# Reading the interface between a minibinder and a DUF35 protein

The binder covers a surface of its target, a DUF35 domain-containing protein, that combines an exposed strand edge, a hydrophobic patch across neighbouring strands, and loops bearing both nonpolar and charged side chains.

Target sequence: MTFSEKFQKTTDVKHWLGDMEVDHFLYTAGIAGEAFFVALRDKGVILGTRCELCGITYVPPRIYCEHCFAELNEYTDVGLRGRVRSFTIARLGKDGNELKKPEIFAVIDFGSGTTGLLHKLGEVTPETVKVGLDVEAVLKPKSQRGGHITDIEYFRPVG

Starting binder, 65 residues: DIYFDFDKAYYFFPFESEDSPWAAIQVEYKGNTYYAILNEDGKLVGVAPDEDAETIDVAEFLEEQ

A model of the two together, with the target as the first chain:
């Protein structure tokens, strides 16, 4: 259990995270989000949806393009390797206590034309993380995947 | 599935670390896209821009008023 036991409406993020039950995920992609998590759980792949008009692949997938508002129904496997587009280092945890080990979160770029997927990094330190770092997903074994973003344990440096 | 609506938030994912759960949301702020990291208390503890940039100071990002 990773979050508060209470469930909140989607319009109050600051209040919501203090009270949300950990077994329920909120995301705006609905049907696309389900496809993403089912594919991750069952096949170990990261899906996106491609907008042919704009040349953008949305990761996680979206059912509408943000730029041209076209309906998106072409799902693609974007692979398990990417590159750090940006990152942030979280140093405070529960109740404002300093973490023993800072957590590093990165926006992962899976290639030209993809949006970014935010996930934590592993096997990297605040001193070694950098923009442009090549990374790969570390997946839980299939038998341990529950259809959650944590089916990806973290992204780690390659090479 | 439940939709997350924080302006332009398109997803919400809880993350696990040792004993400190996190949530990440995609948000729009002043015309730019950011990824906000929230701790279990709902406090903003990290911000990553959707562009080539290394980090943003959380206090500077949280412009009061």
């Amino acid at each position: 259990m990773t979050f508060s036991e209470k469930f909140q409406k989607t319009t109050d993020v600051k209040h919501w995270l203090g009270d949300m039950e950990v077994d329920h995920f909120l995301y705006t992609a609905g049907i696309a989000g389900e496809a993403f998590f089912v594919a991750l759980r069952d096949k170990g792949v990261i899906l996106g949806t491609r907008c042919e008009l704009c040349g953008i692949t949305y990761v996680p997938p979206r059912i509408y393009c943000e730029h041209c508002f076209a309906e998106l129904n072409e799902y693609t496997d974007v692979g398990l390797r990417g590159r750090v587009r940006s990152f942030t280092i979280a140093r405070l945890g529960k109740d404002g206590n300093e973490l023993k080990k800072p957590e590093i979160f990165a926006v992962i770029d899976f290639g030209s034309g993809t949006t970014g997927l935010l996930h934590k990094l592993g096997e990297v330190t605040p001193e070694t993380v950098k923009v442009g770092l090549d990374v790969e997903a570390v997946l839980k074994p299939k038998s341990q995947r529950g259809g959650h973003i944590t089916d990806i344990e973290y992204f780690r440096p390659v090479g | 599935d439940i939709y997350f609506d924080f302006d332009k938030a398109y997803y919400f994912f809880p993350f696990e670390s040792e004993d400190s759960p996190w949530a990440a949301i995609q948000v729009e702020y002043k015309g730019n896209t950011y990824y906000a990291i929230l701790n279990e208390d709902g406090k903003l503890v990290g911000v990553a821009p959707d562009e080539d940039a290394e980090t943003i100071d959380v206090a500077e990002f949280l412009e009061e008023q």

The binder's fourth strand makes backbone hydrogen bonds to target Ser86 and Thr88, while its aromatic and aliphatic side chains cover target Phe105, Val107, Leu118 and Ile149. All structures here are computer models, and every binding outcome is a prediction drawn from them, not a measurement.

Each design makes replacements in the binder and is compared with the parent sequence, the best one up to that point.

## 1. Ala53Gly

Ala53, in a binder loop, only grazes target Arg85, Ser86, Phe87 and Val131. Predicted affinity decreases with glycine, and the replacement is dropped. The model finds no reliable placement for the binder. With so little contact to lose, added loop flexibility is a plausible cause.

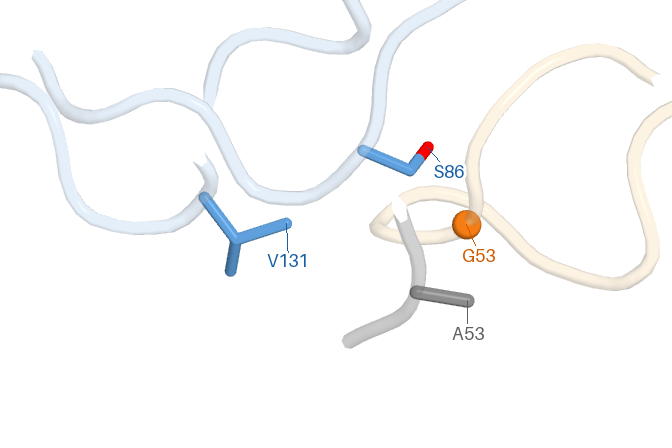
Ala53Gly near target Ser86 and Val131, with the old side chain gray, the new one orange and target residues blue. In every panel, a dashed line is a polar contact in that particular model; some don't hold up in repeat predictions, and the text doesn't count them.

## 2. Tyr10Glu

Loop residue Tyr10 rests on target Arg62 and hydrogen-bonds to target Glu66. The replacement is predicted to be damaging, so the parent sequence stays. No dependable pose emerges. Glutamate could pair with the arginine, but in this setting that may not repay the lost ring and a negative charge near Glu66.

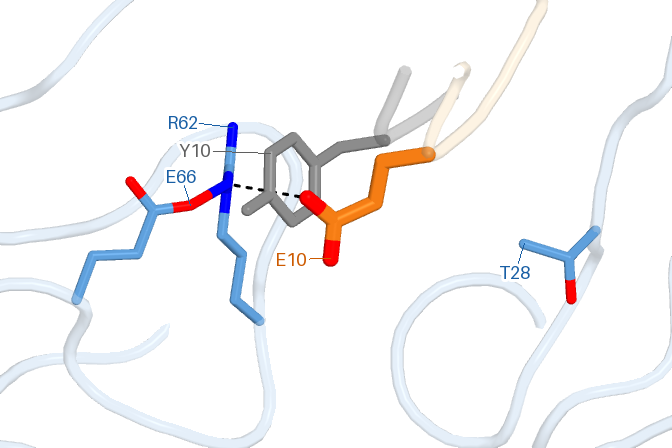
Tyr10Glu with target Thr28, Arg62 and Glu66.

## 3. Phe13Leu

Phe13, on the binder's first strand, packs against target Ile149. Leucine lowers predicted affinity and is not kept. The binder's position becomes uncertain. Leucine is still hydrophobic, so the site may need the greater reach and flat face of a ring.

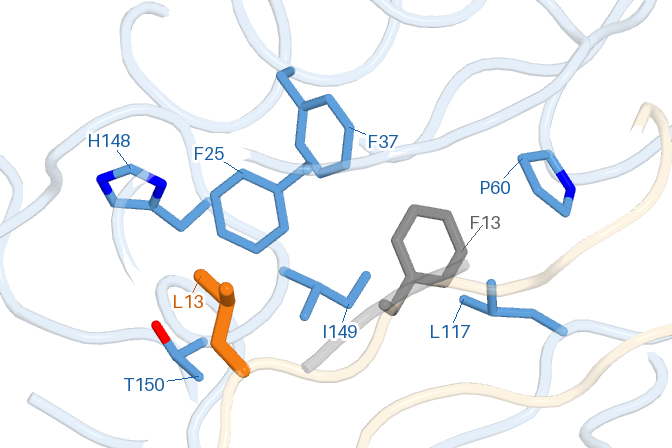
Phe13Leu among target Phe25, Phe37, Pro60, Leu117 and Ile149.

## 4. Glu40Asn

Glu40 sits in a binder loop, brushing target Leu17, Gly18 and Lys94. Asparagine is predicted to be damaging and is set aside. The complex cannot be modelled reliably. Losing a negative charge near the lysine might matter, but such faint contacts offer no firm explanation.

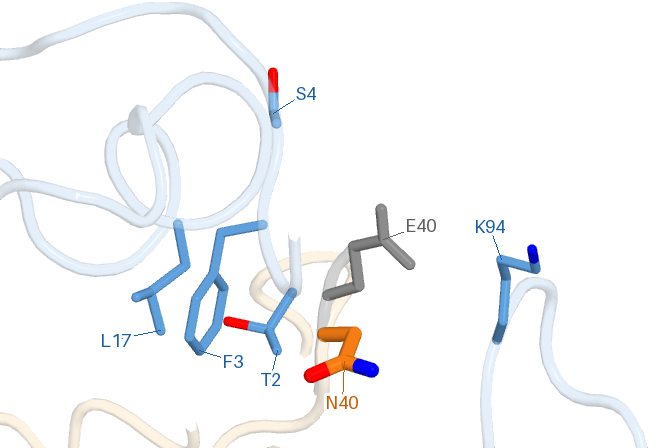
Glu40Asn near target Leu17 and Lys94.

## 5. Tyr35Leu+Gly46Ala

Tyr35, on the binder's third strand, covers target Val107 and Leu118 and hydrogen-bonds to the backbone of target Gly116. Gly46, on the fourth, lightly meets target Thr88. Predicted affinity decreases, and neither replacement is retained. There is no trustworthy pose to inspect. Leucine removes a ring and a hydroxyl, while alanine may crowd the strand pairing, but this design cannot separate the two effects.

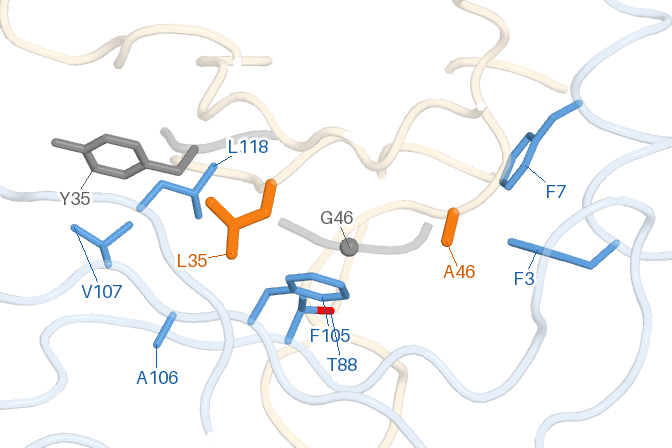
Tyr35Leu+Gly46Ala with target Thr88, Phe105, Val107 and Leu118.

## 6. Asp52Tyr

Asp52, in the loop after the binder's fourth strand, lies against target Val131. Tyrosine is predicted to be advantageous and enters the parent sequence.

The binder shifts, and Tyr52 packs on target Arg83, Arg85, Asp109 and Val131, with a hydrogen bond to Asp109. Arginine offers a flat head and a hydrocarbon stem that suit an aromatic ring, and a hydroxyl suits a carboxylate. That fit probably outweighs the new proximity of two acids, binder Glu28 and target Glu66.

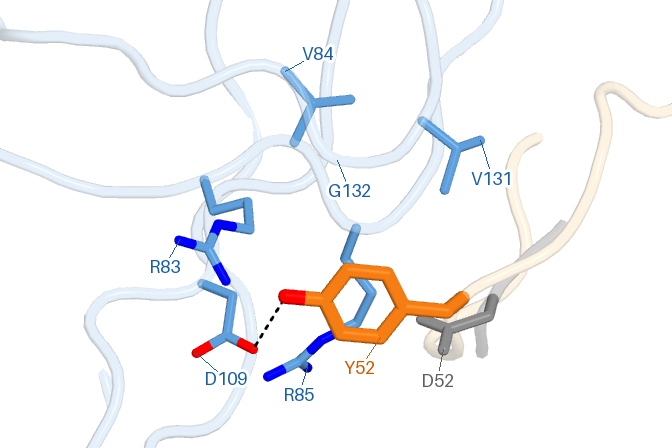
Asp52Tyr with target Arg83, Arg85, Asp109 and Val131.

## 7. Tyr35Leu

In the updated parent sequence, Tyr35 still covers target Val107 and Leu118 and bonds to the target's Gly116 backbone. Predicted affinity decreases sharply, and tyrosine stays. The model cannot settle on a pose. This time the loss belongs to leucine alone, suggesting that a smaller hydrophobic side chain cannot stand in for the ring and its hydroxyl.

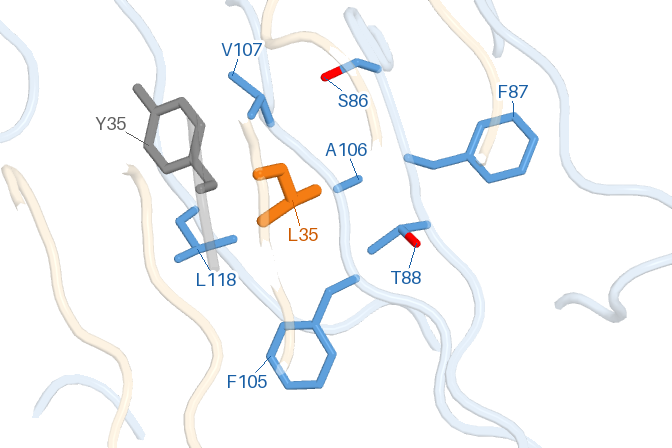
Tyr35Leu beside target Phe105, Val107 and Leu118.

## 8. Pro14Phe

Pro14, on the binder's first strand, makes only glancing contact with target Asp23, Ile149 and Thr150. Predicted affinity increases, and Phe14 is carried forward.

In a shifted pose, the ring packs on target Phe3, Ser4 and Phe7. Binder Phe13 and Tyr35 gain contact with target Leu117, and binder Asn39 bonds to the backbone of target Leu92, although binder Gln26 loses its hydrogen bond to target Arg62. The benefit may come from added packing, or from restoring the backbone NH that proline denies a strand.

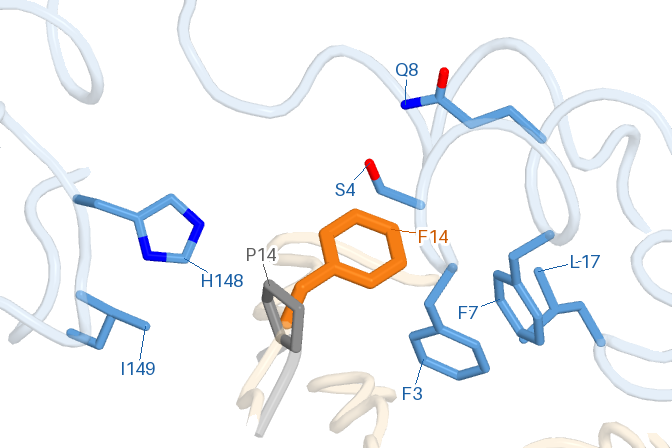
Pro14Phe with target Phe3, Ser4 and Phe7.

## 9. Ala48Gly

Ala48, on the binder's fourth strand, nestles against target Phe87 and Thr88. Removing its methyl group is predicted to be highly damaging, so alanine remains. No convincing complex forms in the model. Glycine probably both leaves a gap and loosens the strand that pairs with the target.

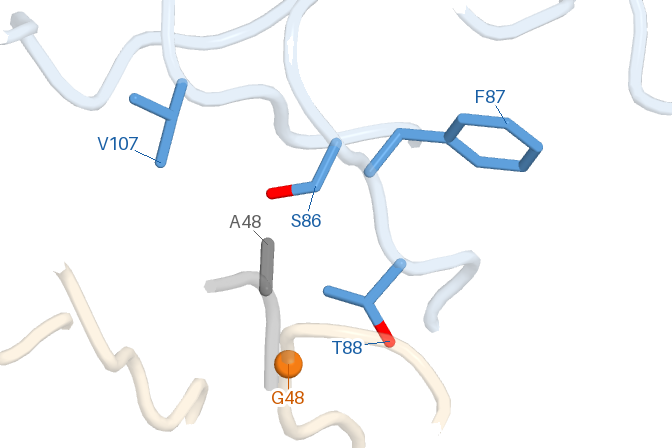
Ala48Gly beside target Ser86, Phe87 and Thr88.

## 10. Tyr10Glu+Tyr11Gln

Tyr10 packs on target Arg62 and Glu66, hydrogen-bonding to the latter. Tyr11, on the first strand, contacts target Gly33, Pro60 and Pro61 and bonds to the Pro61 backbone. The pair is predicted to be advantageous, and both join the parent sequence.

As the binder moves, Glu10 forms a salt bridge with Arg62. Gln11 packs on target Pro60 and Leu117 and hydrogen-bonds to the backbone of target Gly116 and Leu118, a role suited to an amide that can both donate and accept. Binder Phe15 gains target Thr150. Lost are the salt bridge from binder Lys8 to Glu66 and the packing of binder Phe12 and Phe13 on target Phe7 and Phe37, respectively.

Tyr10Glu alone lowered predicted affinity in design 2, so its effect may depend on Gln11 or on the intervening replacements. Neither member of the pair can be credited separately.

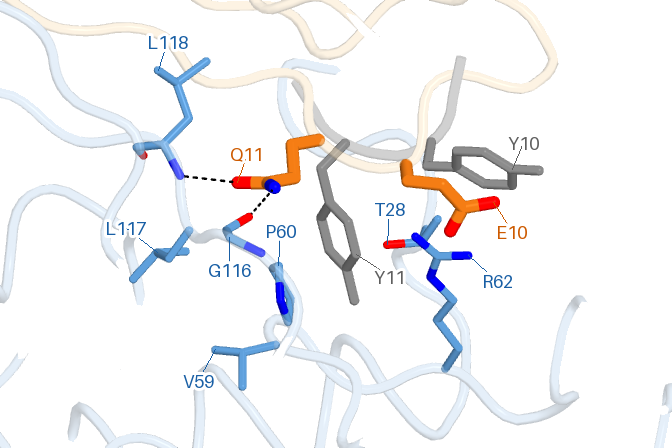
Tyr10Glu+Tyr11Gln with target Pro60, Arg62, Gly116, Leu117 and Leu118.

## 11. Pro49Ile

Pro49, on the fourth strand, packs on target Ser86 and bonds to it through the binder's backbone. Predicted affinity decreases, and proline is retained. Ile49 keeps the hydrogen bond but loses the packing, and in the altered pose binder Phe15 leaves target Thr150. Proline's rigid ring may help hold this strand in place.

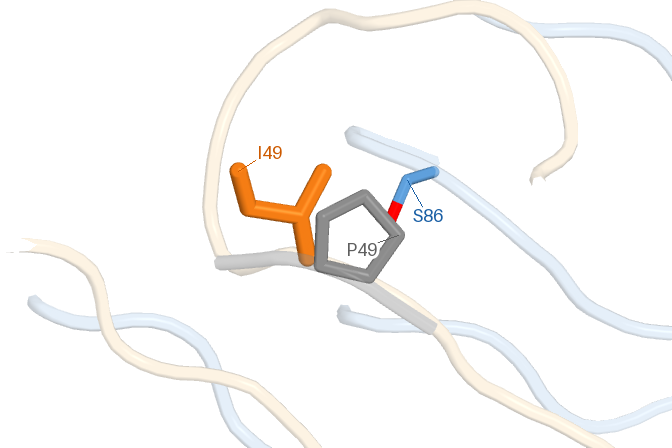
Pro49Ile beside target Ser86.

## 12. Leu38Thr+Val47Gln

Leu38, on the third strand, leans on target Trp16, while Val47, on the fourth, makes a backbone hydrogen bond to target Thr88. Together the replacements cause a large drop in predicted affinity and are discarded. The binder has no well-defined position. Threonine offers the tryptophan less hydrophobic surface, and glutamine favors strands less than valine does; either or both could be responsible.

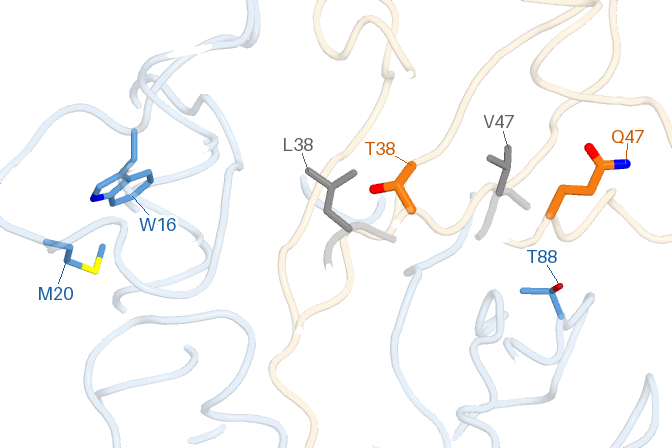
Leu38Thr+Val47Gln with target Trp16, Met20 and Thr88.

## 13. Tyr3Lys+Phe13Met

Tyr3, in the binder's opening loop, now only skims target Asp12 and His15. Phe13 packs on target Leu117 and Ile149. This combination is predicted to be strongly damaging and goes no further.

Lys3 finds no stable partner, and Met13 keeps Ile149 but trades Leu117 for target Pro60. The pose changes: binder Phe15 gains target Leu118, but binder Glu10 stops packing on target Arg62, and binder Gln11 loses target Gly116 and Leu117. A need for a ring at position 13 would fit design 3, though Lys3 may contribute.

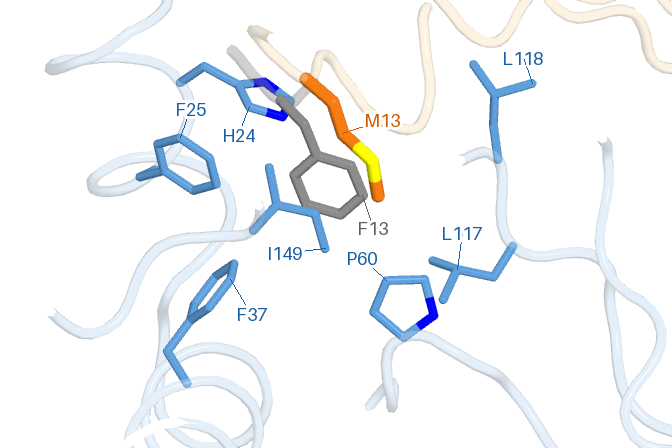
Phe13Met with target Pro60, Leu117 and Ile149.

## 14. Phe14Leu+Gly46Gln

In the current parent sequence, Phe14 has only marginal contact with target Ile149 and Thr150, as Gly46 does with target Thr88. Predicted affinity falls steeply, and both original residues stay. No reliable pose results, and the sparse contacts do not explain the loss. Position 46 may lack room for a side chain, but it is never changed alone.

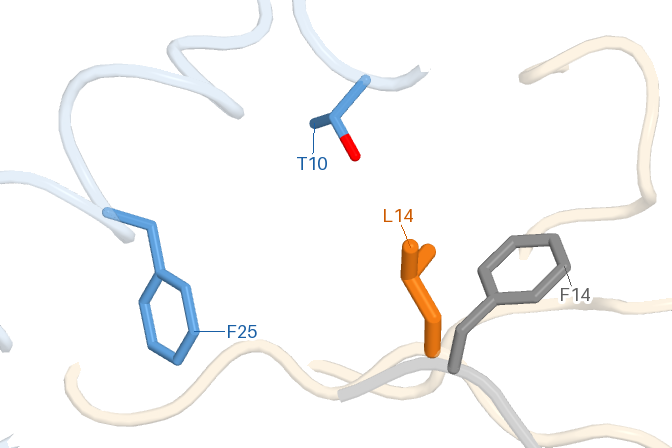
Phe14Leu near target Thr10 and Phe25.

## 15. Asp1Ser

Asp1, at the binder's N-terminus, lies near the like charge of target Asp12. Serine is predicted to be tolerated, with essentially no change, so the parent sequence is kept. Ser1 makes no lasting target contact. Repulsion at an exposed chain end probably costs little, leaving little to gain by removing it.

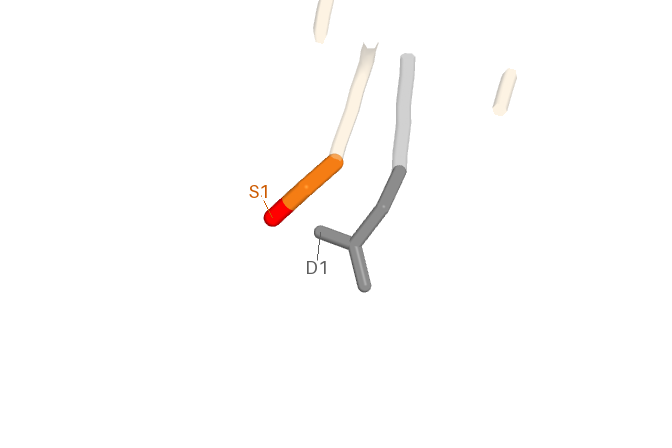
Asp1Ser, with no target residue close enough to be drawn.

## 16. Lys8Ser+Tyr52Asn

Lys8, in a binder loop, has no persistent partner on the target. Tyr52 packs on target Arg83, Arg85, Asp109 and Val131 and bonds to Asp109. Predicted affinity decreases greatly, and the pair is rejected.

Ser8 also makes no steady contact, and Asn52 retains only Val131. The binder shifts, and its Phe15 loses target Thr150. New backbone bonds from binder Ala53 and Thr55 to target Arg85 and Phe87 do not compensate. Losing the tyrosine is the likelier cause, given design 6, although it is not isolated here.

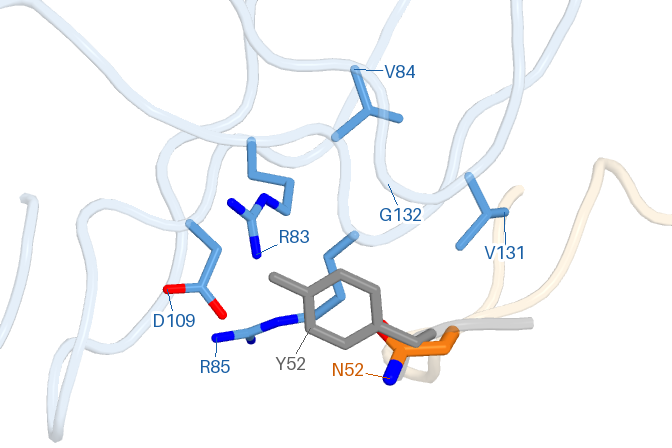
Tyr52Asn with target Arg83, Arg85, Asp109 and Val131.

## 17. Ala24Gln+Tyr52Trp

Ala24, on the second strand, packs against target Leu118, and Tyr52 occupies its site among target Arg83, Arg85, Asp109 and Val131. The replacements are predicted to be severely damaging, and neither is adopted. The model yields no credible placement. Glutamine may be too large and polar beside the leucine, or tryptophan, bulkier and without a hydroxyl, may fit the tyrosine's site poorly.

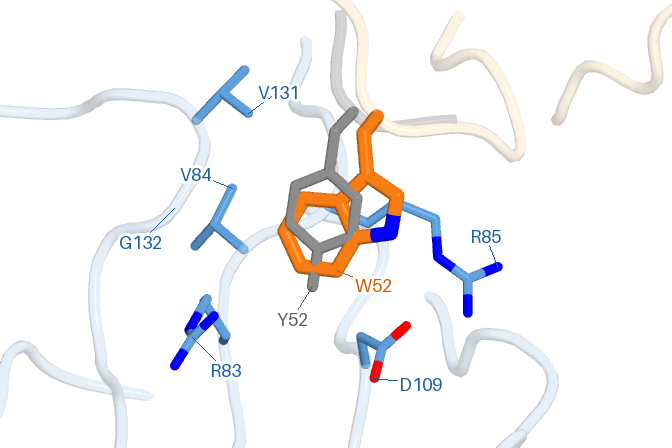
Tyr52Trp with target Arg83, Arg85, Asp109 and Val131.

## 18. Asp41Asn

Loop residue Asp41 packs on target Lys94 and bonds to the backbone of target Asp95, despite sharing that residue's charge. Asparagine reduces predicted affinity, so aspartate stays.

Asn41 loses the hydrogen bond and scarcely reaches Lys94, which binder Glu40 now contacts. Binder Asn39 loses its bond to target Leu92, and binder Phe15 loses target Thr150. The carboxylate's favorable interactions seem to outweigh its repulsion.

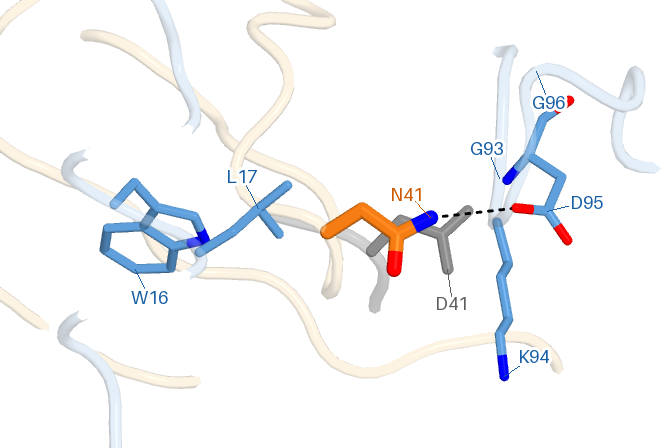
Asp41Asn with target Gly93, Lys94 and Asp95.

## 19. Ile37Leu

Ile37, on the third strand, packs on target Phe105. Its isomer leucine is predicted to be very damaging and is not kept.

Leu37 contacts both Phe105 and target Thr88, and binder Tyr35 regains a bond to target Gly116. However, the pose shifts: binder Phe15 loses target Lys120 and Thr150, and binder Asn39 loses its bond to target Leu92. Moving the side-chain branch point may disturb the fit of the whole sheet.

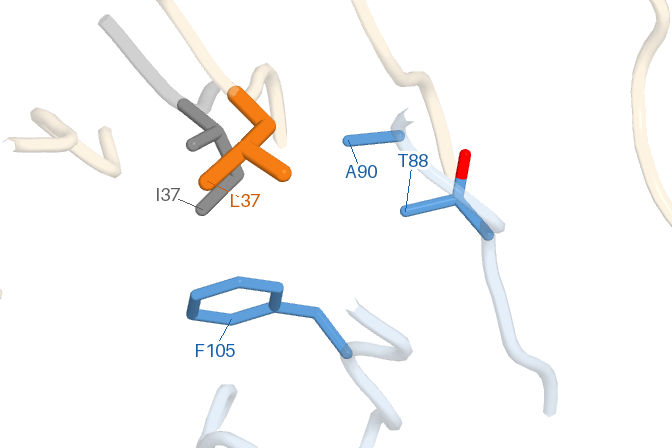
Ile37Leu with target Thr88, Ala90 and Phe105.

## What the predictions favor on this target

The best sequence is design 10, which carries Tyr10Glu+Tyr11Gln+Pro14Phe+Asp52Tyr. Its predicted affinity is far above that of the starting binder, and its interface is modelled with confidence.

Final binder: DIYFDFDKAEQFFFFESEDSPWAAIQVEYKGNTYYAILNEDGKLVGVAPDEYAETIDVAEFLEEQ

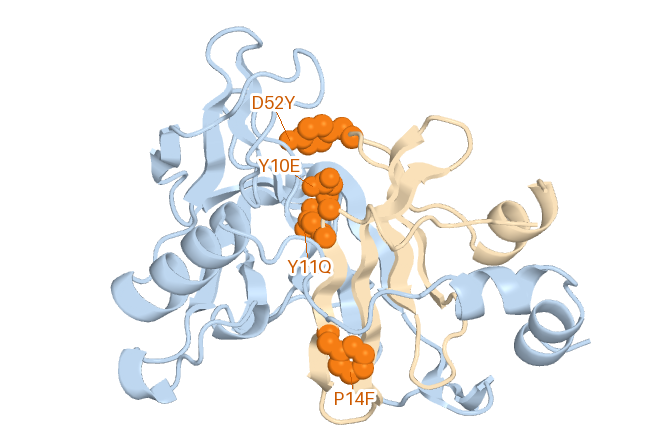
The final complex, with the target pale blue, the binder pale orange and side chains that differ from the start shown as orange spheres.

The predictions favor a well-ordered binder strand along target Ser86 to Thr88, with backbone bonds from Val47 and Pro49 and close packing by Ala48. Beyond it, binder Tyr52 supplies a ring for target Arg83 and Arg85 and a hydroxyl for target Asp109.

The target's hydrophobic surface favors specific shapes: binder Phe13 against Leu117 and Ile149, Tyr35 over Val107 and Leu118, and a beta-branched Ile37 on Phe105. Binder Phe15 and Trp22, never varied, add broad aromatic coverage. Phenylalanine is preferred to proline at binder position 14, although its direct contacts fade in the final pose.

Among polar contacts, the models favor binder Glu10 and Gln11 together, facing target Arg62 and the backbone of target Gly116 and Leu118. They also favor keeping the acidic binder residues Glu40 and Asp41 near target Lys94.

The changes to avoid, by these predictions, are glycine at binder positions 48 and 53, leucine at 13, 35 or 37, and isoleucine at 49. Removing a like charge brings no predicted gain at position 1 or 41, and a new local contact is worth little when the rest of the binder loses its fit.